Substitutions in an antibody Fv modelled against a BFD-like [2Fe-2S]-binding domain

The target, a BFD-like [2Fe-2S]-binding domain-containing protein from Eubacteriales: MSLEKEEYIKVRQAMQEGARTIPDIEQMTDIVIGDNDHARKIEEVLENACRCGKVSYDTVVDAVKNGCDTLEKVEEATGAGTHCGRCHKLLERIIADNK

The starting Fv: VH: QVQLVQSGAEVKKPGSSVKVSCKASGGTSNNNRTSWVRQAPGQGLEWMGWIKPKFGVTNYAQKFQGRVIITADESSNTAYMELNSLKSEDTAVYYCAKYVYERDRRNPDESHYIIAIWGQGTMVTVSS VL: DIVLTQTPLSLPVSLGDQASISCRSSQSLQFVYGQTYLHWYLQKPGQSPKLLIYKVSNRASGVPDRFSGSGSGTDFTLKISRVEAEDLGVYFCSQSLNQRLITFGAGTKLELK

Modelled complex:
Amino acid sequence: MSLEKEEYIKVRQAMQEGARTIPDIEQMTDIVIGDNDHARKIEEVLENACRCGKVSYDTVVDAVKNGCDTLEKVEEATGAGTHCGRCHKLLERIIADNK
Amino acid sequence: QVQLVQSGAEVKKPGSSVKVSCKASGGTSNNNRTSWVRQAPGQGLEWMGWIKPKFGVTNYAQKFQGRVIITADESSNTAYMELNSLKSEDTAVYYCAKYVYERDRRNPDESHYIIAIWGQGTMVTVSS
Amino acid sequence: DIVLTQTPLSLPVSLGDQASISCRSSQSLQFVYGQTYLHWYLQKPGQSPKLLIYKVSNRASGVPDRFSGSGSGTDFTLKISRVEAEDLGVYFCSQSLNQRLITFGAGTKLELK
């Protein structure tokens, strides 16, 4: 059902460094993708910006494109980053890539 | 422009081993995956395995599991393929091939990771 | 392992002919995002293989538009609208579905009648 914890951490770290797609994950990590189910689990992680707040990557991208160019504005507009703070580095990356 | 230059042809006896080298030169990204593919005389292409040189991670085709060892030396931009317990059926041209990785952040459907650069091939002849 | 079956194995042509080569996969090659990792390579006599078409229908750099690829799922086709002398050689389809394992079809030799 969900991705193993060690791989989850690797995918999230790669996302902080700009990974967006399955080819990015294969290039940027030591993960060997075993089958389509494994790839789908990775894709689900790639689609999320903030798991605790249940905020998708695309939701944050849209907020940034609509003028939310600081972490505080993104937090206010989307709720991302307001629960545990673990996603702050990723949110900062998304802001940098999309503003 | 990246080029892959392989070591020279070899003649081997059955039961011995061969180690073929593949040096990348003339380009920038030499950390992409390297595959090894062989072609017996008059026959098709047979994938043997690949290595992610940056991580040392390998994956081998089931047919070669236990006989093939693929390694890489990042400092020299060189990958190696060693095939053990050679038989006459192992007579083939051995190619190294590198993946091209291309990413488009704005259009991820255009991202791809495919074998696009091939070495010149190394003939290995196994004869009794 | 995914098996790729090419037909025909030999395709005699005259220059200027239309040519069509089939590749059938033992299982669907569709991946996440609807991507299909089916590729075509050409190996000219005495040369290493060269990428021709990637992801079903995308021509590699420098490949003329007389080459086209199509198909989905398990059935794929490479077409050459007007065969030229430099097109002669062996065509291989290849799959990299999960990018972990790679297979090739047996090849189709395009040769003069």

The site comprised two helical stretches, Ile22 to Met28 and Asn36 to Leu46, with the loops Gly18 to Thr21 and Thr29 to Asp35. Binder residues carry H: or L: for heavy or light chain and are numbered sequentially along each; target residues have no prefix. All structures and binding effects here were model predictions, and experiments might show otherwise. Each candidate was built on, and compared with, the best design so far, the incumbent.

1. The first candidate changed L:asparagine 98 to tyrosine and L:glutamine 99 to lysine in CDR-L3. The asparagine had hydrogen-bonded to the Gly34 backbone, and the glutamine had rested against Glu26. The pair came out ahead in the prediction and became the incumbent. L:Tyr98 lay along Gly34, Asp35 and Asn36, hydrogen-bonding to the last, while L:Lys99 touched Val32 and Gly34 and formed a main-chain hydrogen bond with Ile33. Broader coverage of this loop probably helped, though neither substitution could be credited alone.

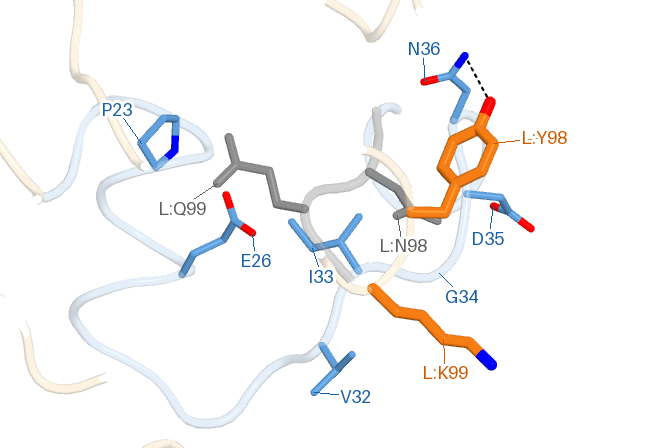
L:asparagine 98 to tyrosine and L:glutamine 99 to lysine near Glu26 and Val32 to Asn36, with old side chains gray, new ones orange and target residues blue. These views use one predicted model apiece and draw its polar contacts as dashes; a bond that most other predictions lack is treated as absent in the text.

2. Next came H:arginine 103 to tyrosine with L:tyrosine 33 to glutamate. The arginine had bonded to the Gly18 backbone and salt-bridged Asp24; the tyrosine had leaned on Glu43. Predicted binding was much weaker, and no reliable pose emerged. Removing a counter-charge for Asp24 and putting an acid beside Glu43 were both plausible causes.

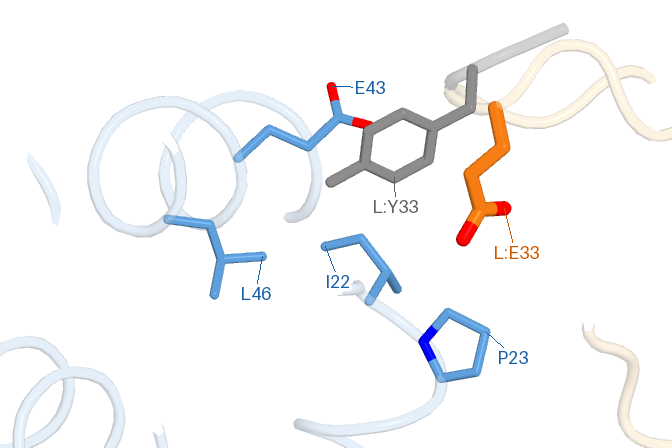
L:tyrosine 33 to glutamate, with Ile22, Pro23, Glu43 and Leu46.

3. H:asparagine 32 to leucine accompanied H:tyrosine 101 to serine. The asparagine had grazed Gln27, whereas the tyrosine had covered Pro23, Asp24 and Gln27 and hydrogen-bonded to Asp24. This candidate fell far behind in the prediction and could not be placed confidently. Serine was probably too short to span that helical surface, though the leucine may have contributed.

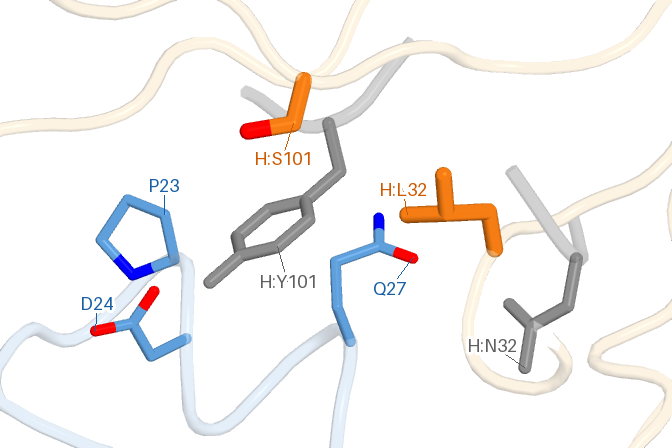
H:tyrosine 101 to serine and H:asparagine 32 to leucine, with Pro23, Asp24 and Gln27.

4. This candidate combined H:asparagine 59 to aspartate, at a marginal contact with Val32, and L:tyrosine 33 to histidine, against Glu43. Predicted binding was reduced. H:Asp59 remained peripheral and L:His33 hydrogen-bonded to Glu43, but CDR-H3 lost bonds to Arg20, Thr21 and Asp24. Those losses, or the extra negative charge near an acidic site, may have outweighed the new bond.

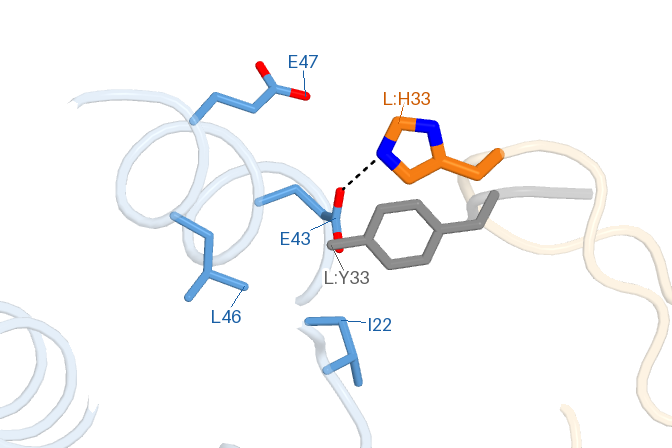
L:tyrosine 33 to histidine, with Ile22, Glu43, Leu46 and Glu47.

5. L:arginine 100 to lysine altered a residue that, in the incumbent, lay against Glu26 and salt-bridged it. The substitution was predicted to destabilize the complex. The lysine settled on Val32 without the bridge, and H:Ser111 lost its bonds to Thr21 and Asp24. Positive charge alone seemed insufficient; arginine's longer reach and branched guanidinium may have suited the position.

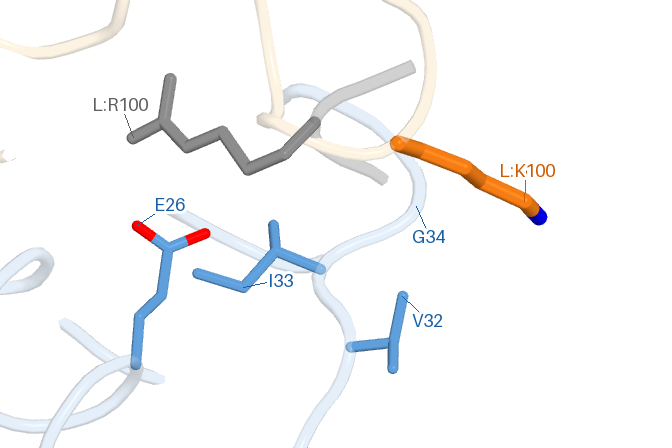
L:arginine 100 to lysine, with Glu26, Val32, Ile33 and Gly34.

6. L:tyrosine 37 to glycine was paired with L:tyrosine 98 to proline. The former tyrosine had only brushed Pro23, while the latter had covered Gly34 to Asn36. The result was a far poorer predicted binder with no dependable pose. Two rings were gone, and either glycine's flexibility or proline's constrained backbone could have distorted the light-chain loops.

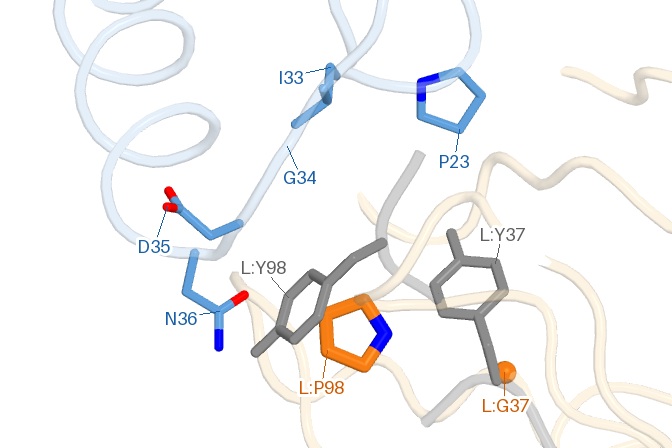
L:tyrosine 98 to proline and L:tyrosine 37 to glycine, laid onto the earlier design's pose, with Pro23 and Ile33 to Asn36.

7. H:phenylalanine 55 to proline came with H:tyrosine 101 to arginine. The phenylalanine had sat on Met28, Thr29 and Asp30, and the tyrosine on Pro23, Asp24 and Gln27. Predicted binding was greatly reduced, leaving the pose uncertain. Arginine might have complemented Asp24, but losing two broad aromatic contacts probably cost more.

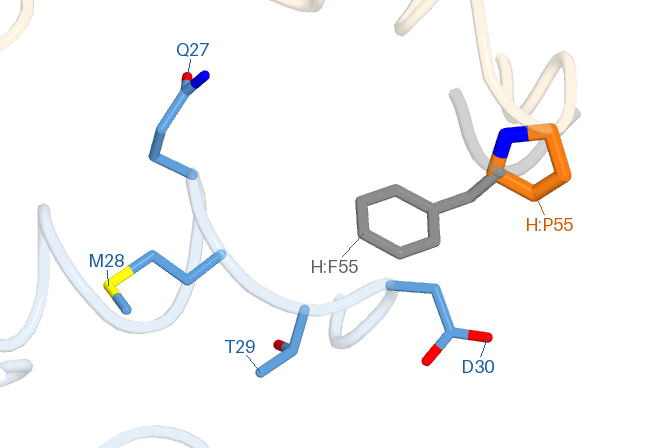
H:phenylalanine 55 to proline, with Gln27, Met28, Thr29 and Asp30.

8. H:aspartate 109 to tyrosine was tried with L:phenylalanine 31 to asparagine. The aspartate had salt-bridged Arg20, and the phenylalanine had packed against Ile22, Asn36 and Ala39. Predicted binding was stronger, making this the incumbent. H:Tyr109 rested on Thr21 and L:Asn31 scarcely reached Asn36. Meanwhile L:Tyr33 gained Thr21 and a hydrogen bond to the Ile22 backbone, and L:Tyr98 reached Ile33. Removing the phenyl ring may have made room for these tyrosines, but the two substitutions were not separated.

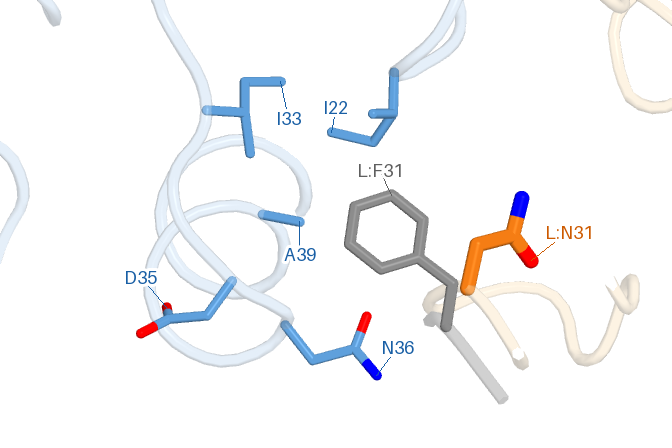
L:phenylalanine 31 to asparagine, with Ile22, Ile33, Asp35, Asn36 and Ala39.

9. L:asparagine 31 to leucine revisited the light touch on Asn36. The candidate came out well behind in the prediction, without a credible pose. So slight a contact did not explain this. Since phenylalanine had been accommodated earlier, a simple intolerance of hydrophobic residues seemed unlikely.

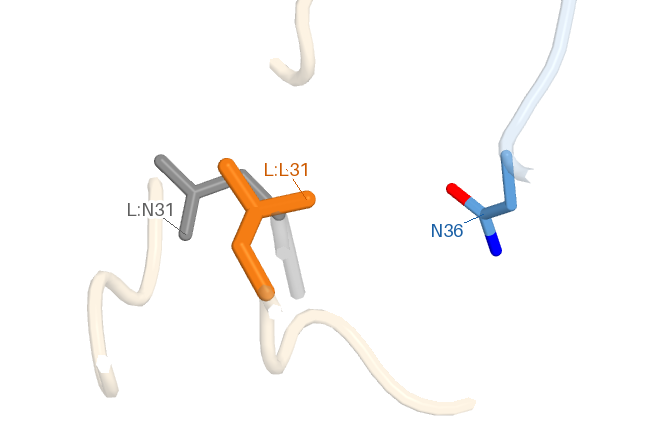
L:asparagine 31 to leucine, with Asn36.

10. H:tyrosine 101 to phenylalanine removed only the hydroxyl from the residue that covered Pro23, Asp24 and Gln27 and bonded to Asp24. This was a poorer predicted binder. The phenylalanine kept no consistent target contact, and heavy-chain bonds to Gly18, Glu26 and Gln27 also disappeared. The hydroxyl apparently anchored the ring and helped position its neighbours.

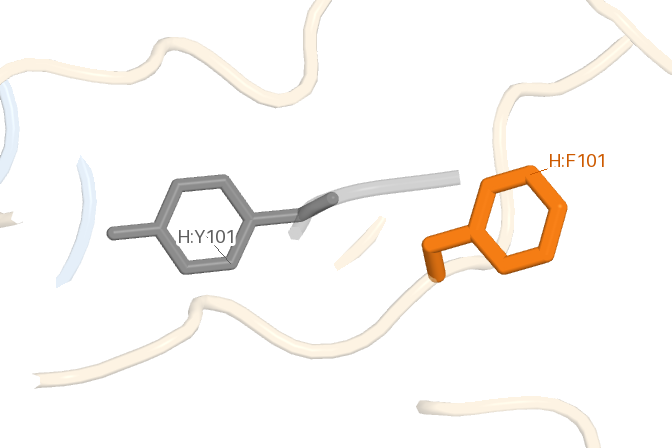
H:tyrosine 101 to phenylalanine, with the old binder laid onto the new pose and no target residue close enough to draw.

11. H:tyrosine 101 to serine was now combined with H:serine 111 to isoleucine. Both original residues had touched Pro23, and the tyrosine also Asp24 and Gln27. Predicted binding dropped sharply, and no convincing arrangement was found. A hydroxyl on a short side chain probably could not replace tyrosine's, although crowding by the isoleucine was also possible.

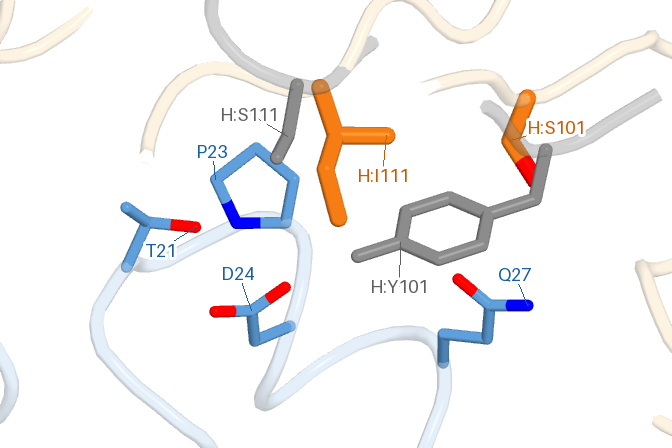
H:serine 111 to isoleucine and H:tyrosine 101 to serine, with Thr21, Pro23, Asp24 and Gln27.

12. L:lysine 99 to serine shortened a residue that had touched Val32 and Gly34 and bonded to Ile33 through the main chain. It was predicted to stabilize the complex and was carried into the new incumbent. L:Ser99 hydrogen-bonded to Glu26, L:Tyr98 gained Ile22 and L:Arg100 met Gly34, although the H:Arg33 salt bridge to Glu26 was lost. A small donor seemed to satisfy Glu26 while letting adjacent residues settle.

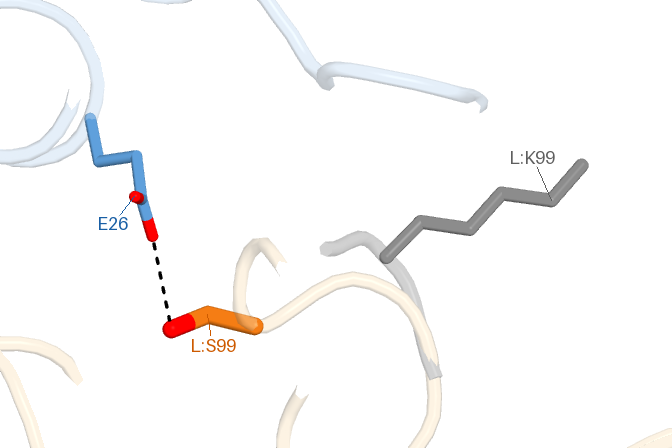
L:lysine 99 to serine beside Glu26, with the old binder laid onto the new pose.

13. H:tyrosine 101 to valine joined H:tyrosine 113 to serine. The first tyrosine had spanned Pro23, Asp24 and Gln27; the second had covered Glu26 and Gln27, hydrogen-bonding to Gln27. The pair was predicted to destabilize the complex severely. The valine just skimmed Gln27, the serine had no lasting contact, and H:Arg103 lost Gly18. New backbone bonds from CDR-L3 apparently could not compensate for uncovering the helix.

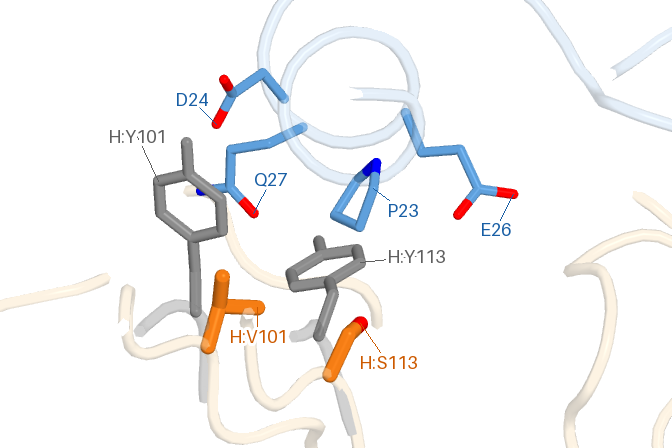
H:tyrosine 101 to valine and H:tyrosine 113 to serine, with Pro23, Asp24, Glu26 and Gln27.

14. H:tyrosine 109 to glutamine replaced the ring resting on Thr21. Predicted binding was essentially unchanged, and the incumbent stayed. The glutamine grazed Thr21 and Glu43, while H:Ser111 picked up Pro23. An aromatic residue therefore seemed dispensable here.

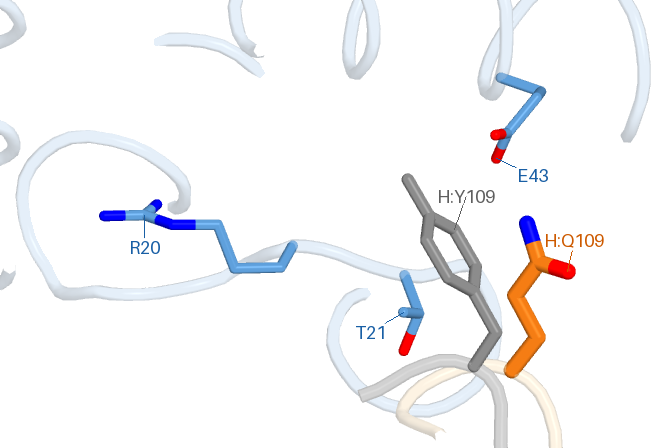
H:tyrosine 109 to glutamine, with Arg20, Thr21 and Glu43.

15. H:lysine 52 to asparagine was paired with L:tyrosine 33 to aspartate. The lysine had hydrogen-bonded to the backbones of Glu26, Thr29 and Ile31; the tyrosine had packed on Thr21, Ile22 and Glu43, bonding to the latter two. Predicted binding was far weaker. H:Asn52 hardly reached Glu26, and L:Asp33 only brushed Pro23 and Glu43. Asparagine probably lacked the length and charge to serve the backbone carbonyls, and aspartate again brought an acid toward Glu43.

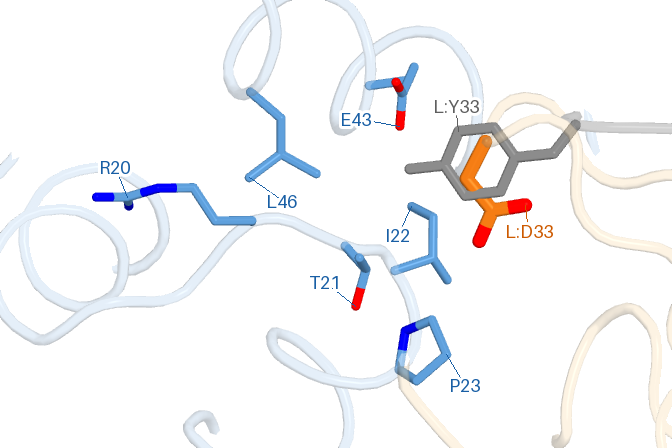
L:tyrosine 33 to aspartate, with Arg20 to Pro23, Glu43 and Leu46.

The best design overall was candidate 12: VH: QVQLVQSGAEVKKPGSSVKVSCKASGGTSNNNRTSWVRQAPGQGLEWMGWIKPKFGVTNYAQKFQGRVIITADESSNTAYMELNSLKSEDTAVYYCAKYVYERDRRNPYESHYIIAIWGQGTMVTVSS VL: DIVLTQTPLSLPVSLGDQASISCRSSQSLQNVYGQTYLHWYLQKPGQSPKLLIYKVSNRASGVPDRFSGSGSGTDFTLKISRVEAEDLGVYFCSQSLYSRLITFGAGTKLELK

Relative to the start, it carried H:aspartate 109 to tyrosine, L:phenylalanine 31 to asparagine, L:asparagine 98 to tyrosine and L:glutamine 99 to serine. It was a far better predicted binder, though its modelled interface was only moderately certain.

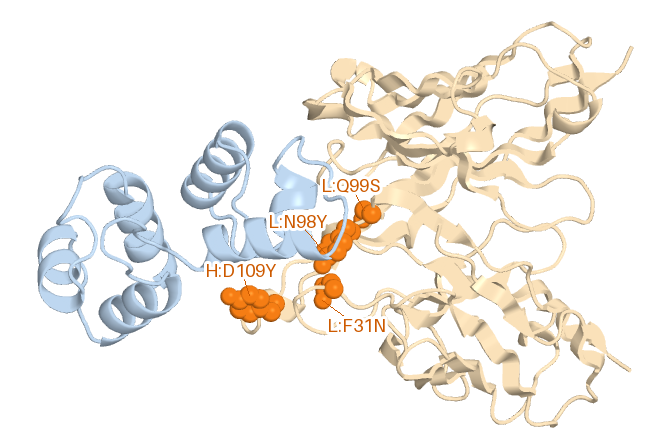
The whole final complex, with the target pale blue, the binder pale orange and side chains that differ from the start as orange spheres.

Against this target, the predictions favored tyrosines that both packed and hydrogen-bonded. The clearest case was H:Tyr101 at Asp24, where even phenylalanine fell short. L:Tyr33 at Ile22 and Glu43, L:Tyr98 at Asn36 and H:Tyr113 at Gln27 followed that pattern, and H:Phe55 supplied a ring over Met28 to Asp30, though these were only changed in pairs. The predictions also favored long basic side chains: L:Arg100 over lysine and, on evidence from paired substitutions, H:Arg103 at Asp24 and H:Lys52 at the backbone from Glu26 to Ile31. Small polar residues suited L:99, facing Glu26, and L:31, while H:109 accepted tyrosine or glutamine. The changes to avoid, by these predictions, were acids near Glu43, leucine at L:31, and small residues or prolines in place of the aromatics over the Pro23 to Asp30 stretch and Asn36.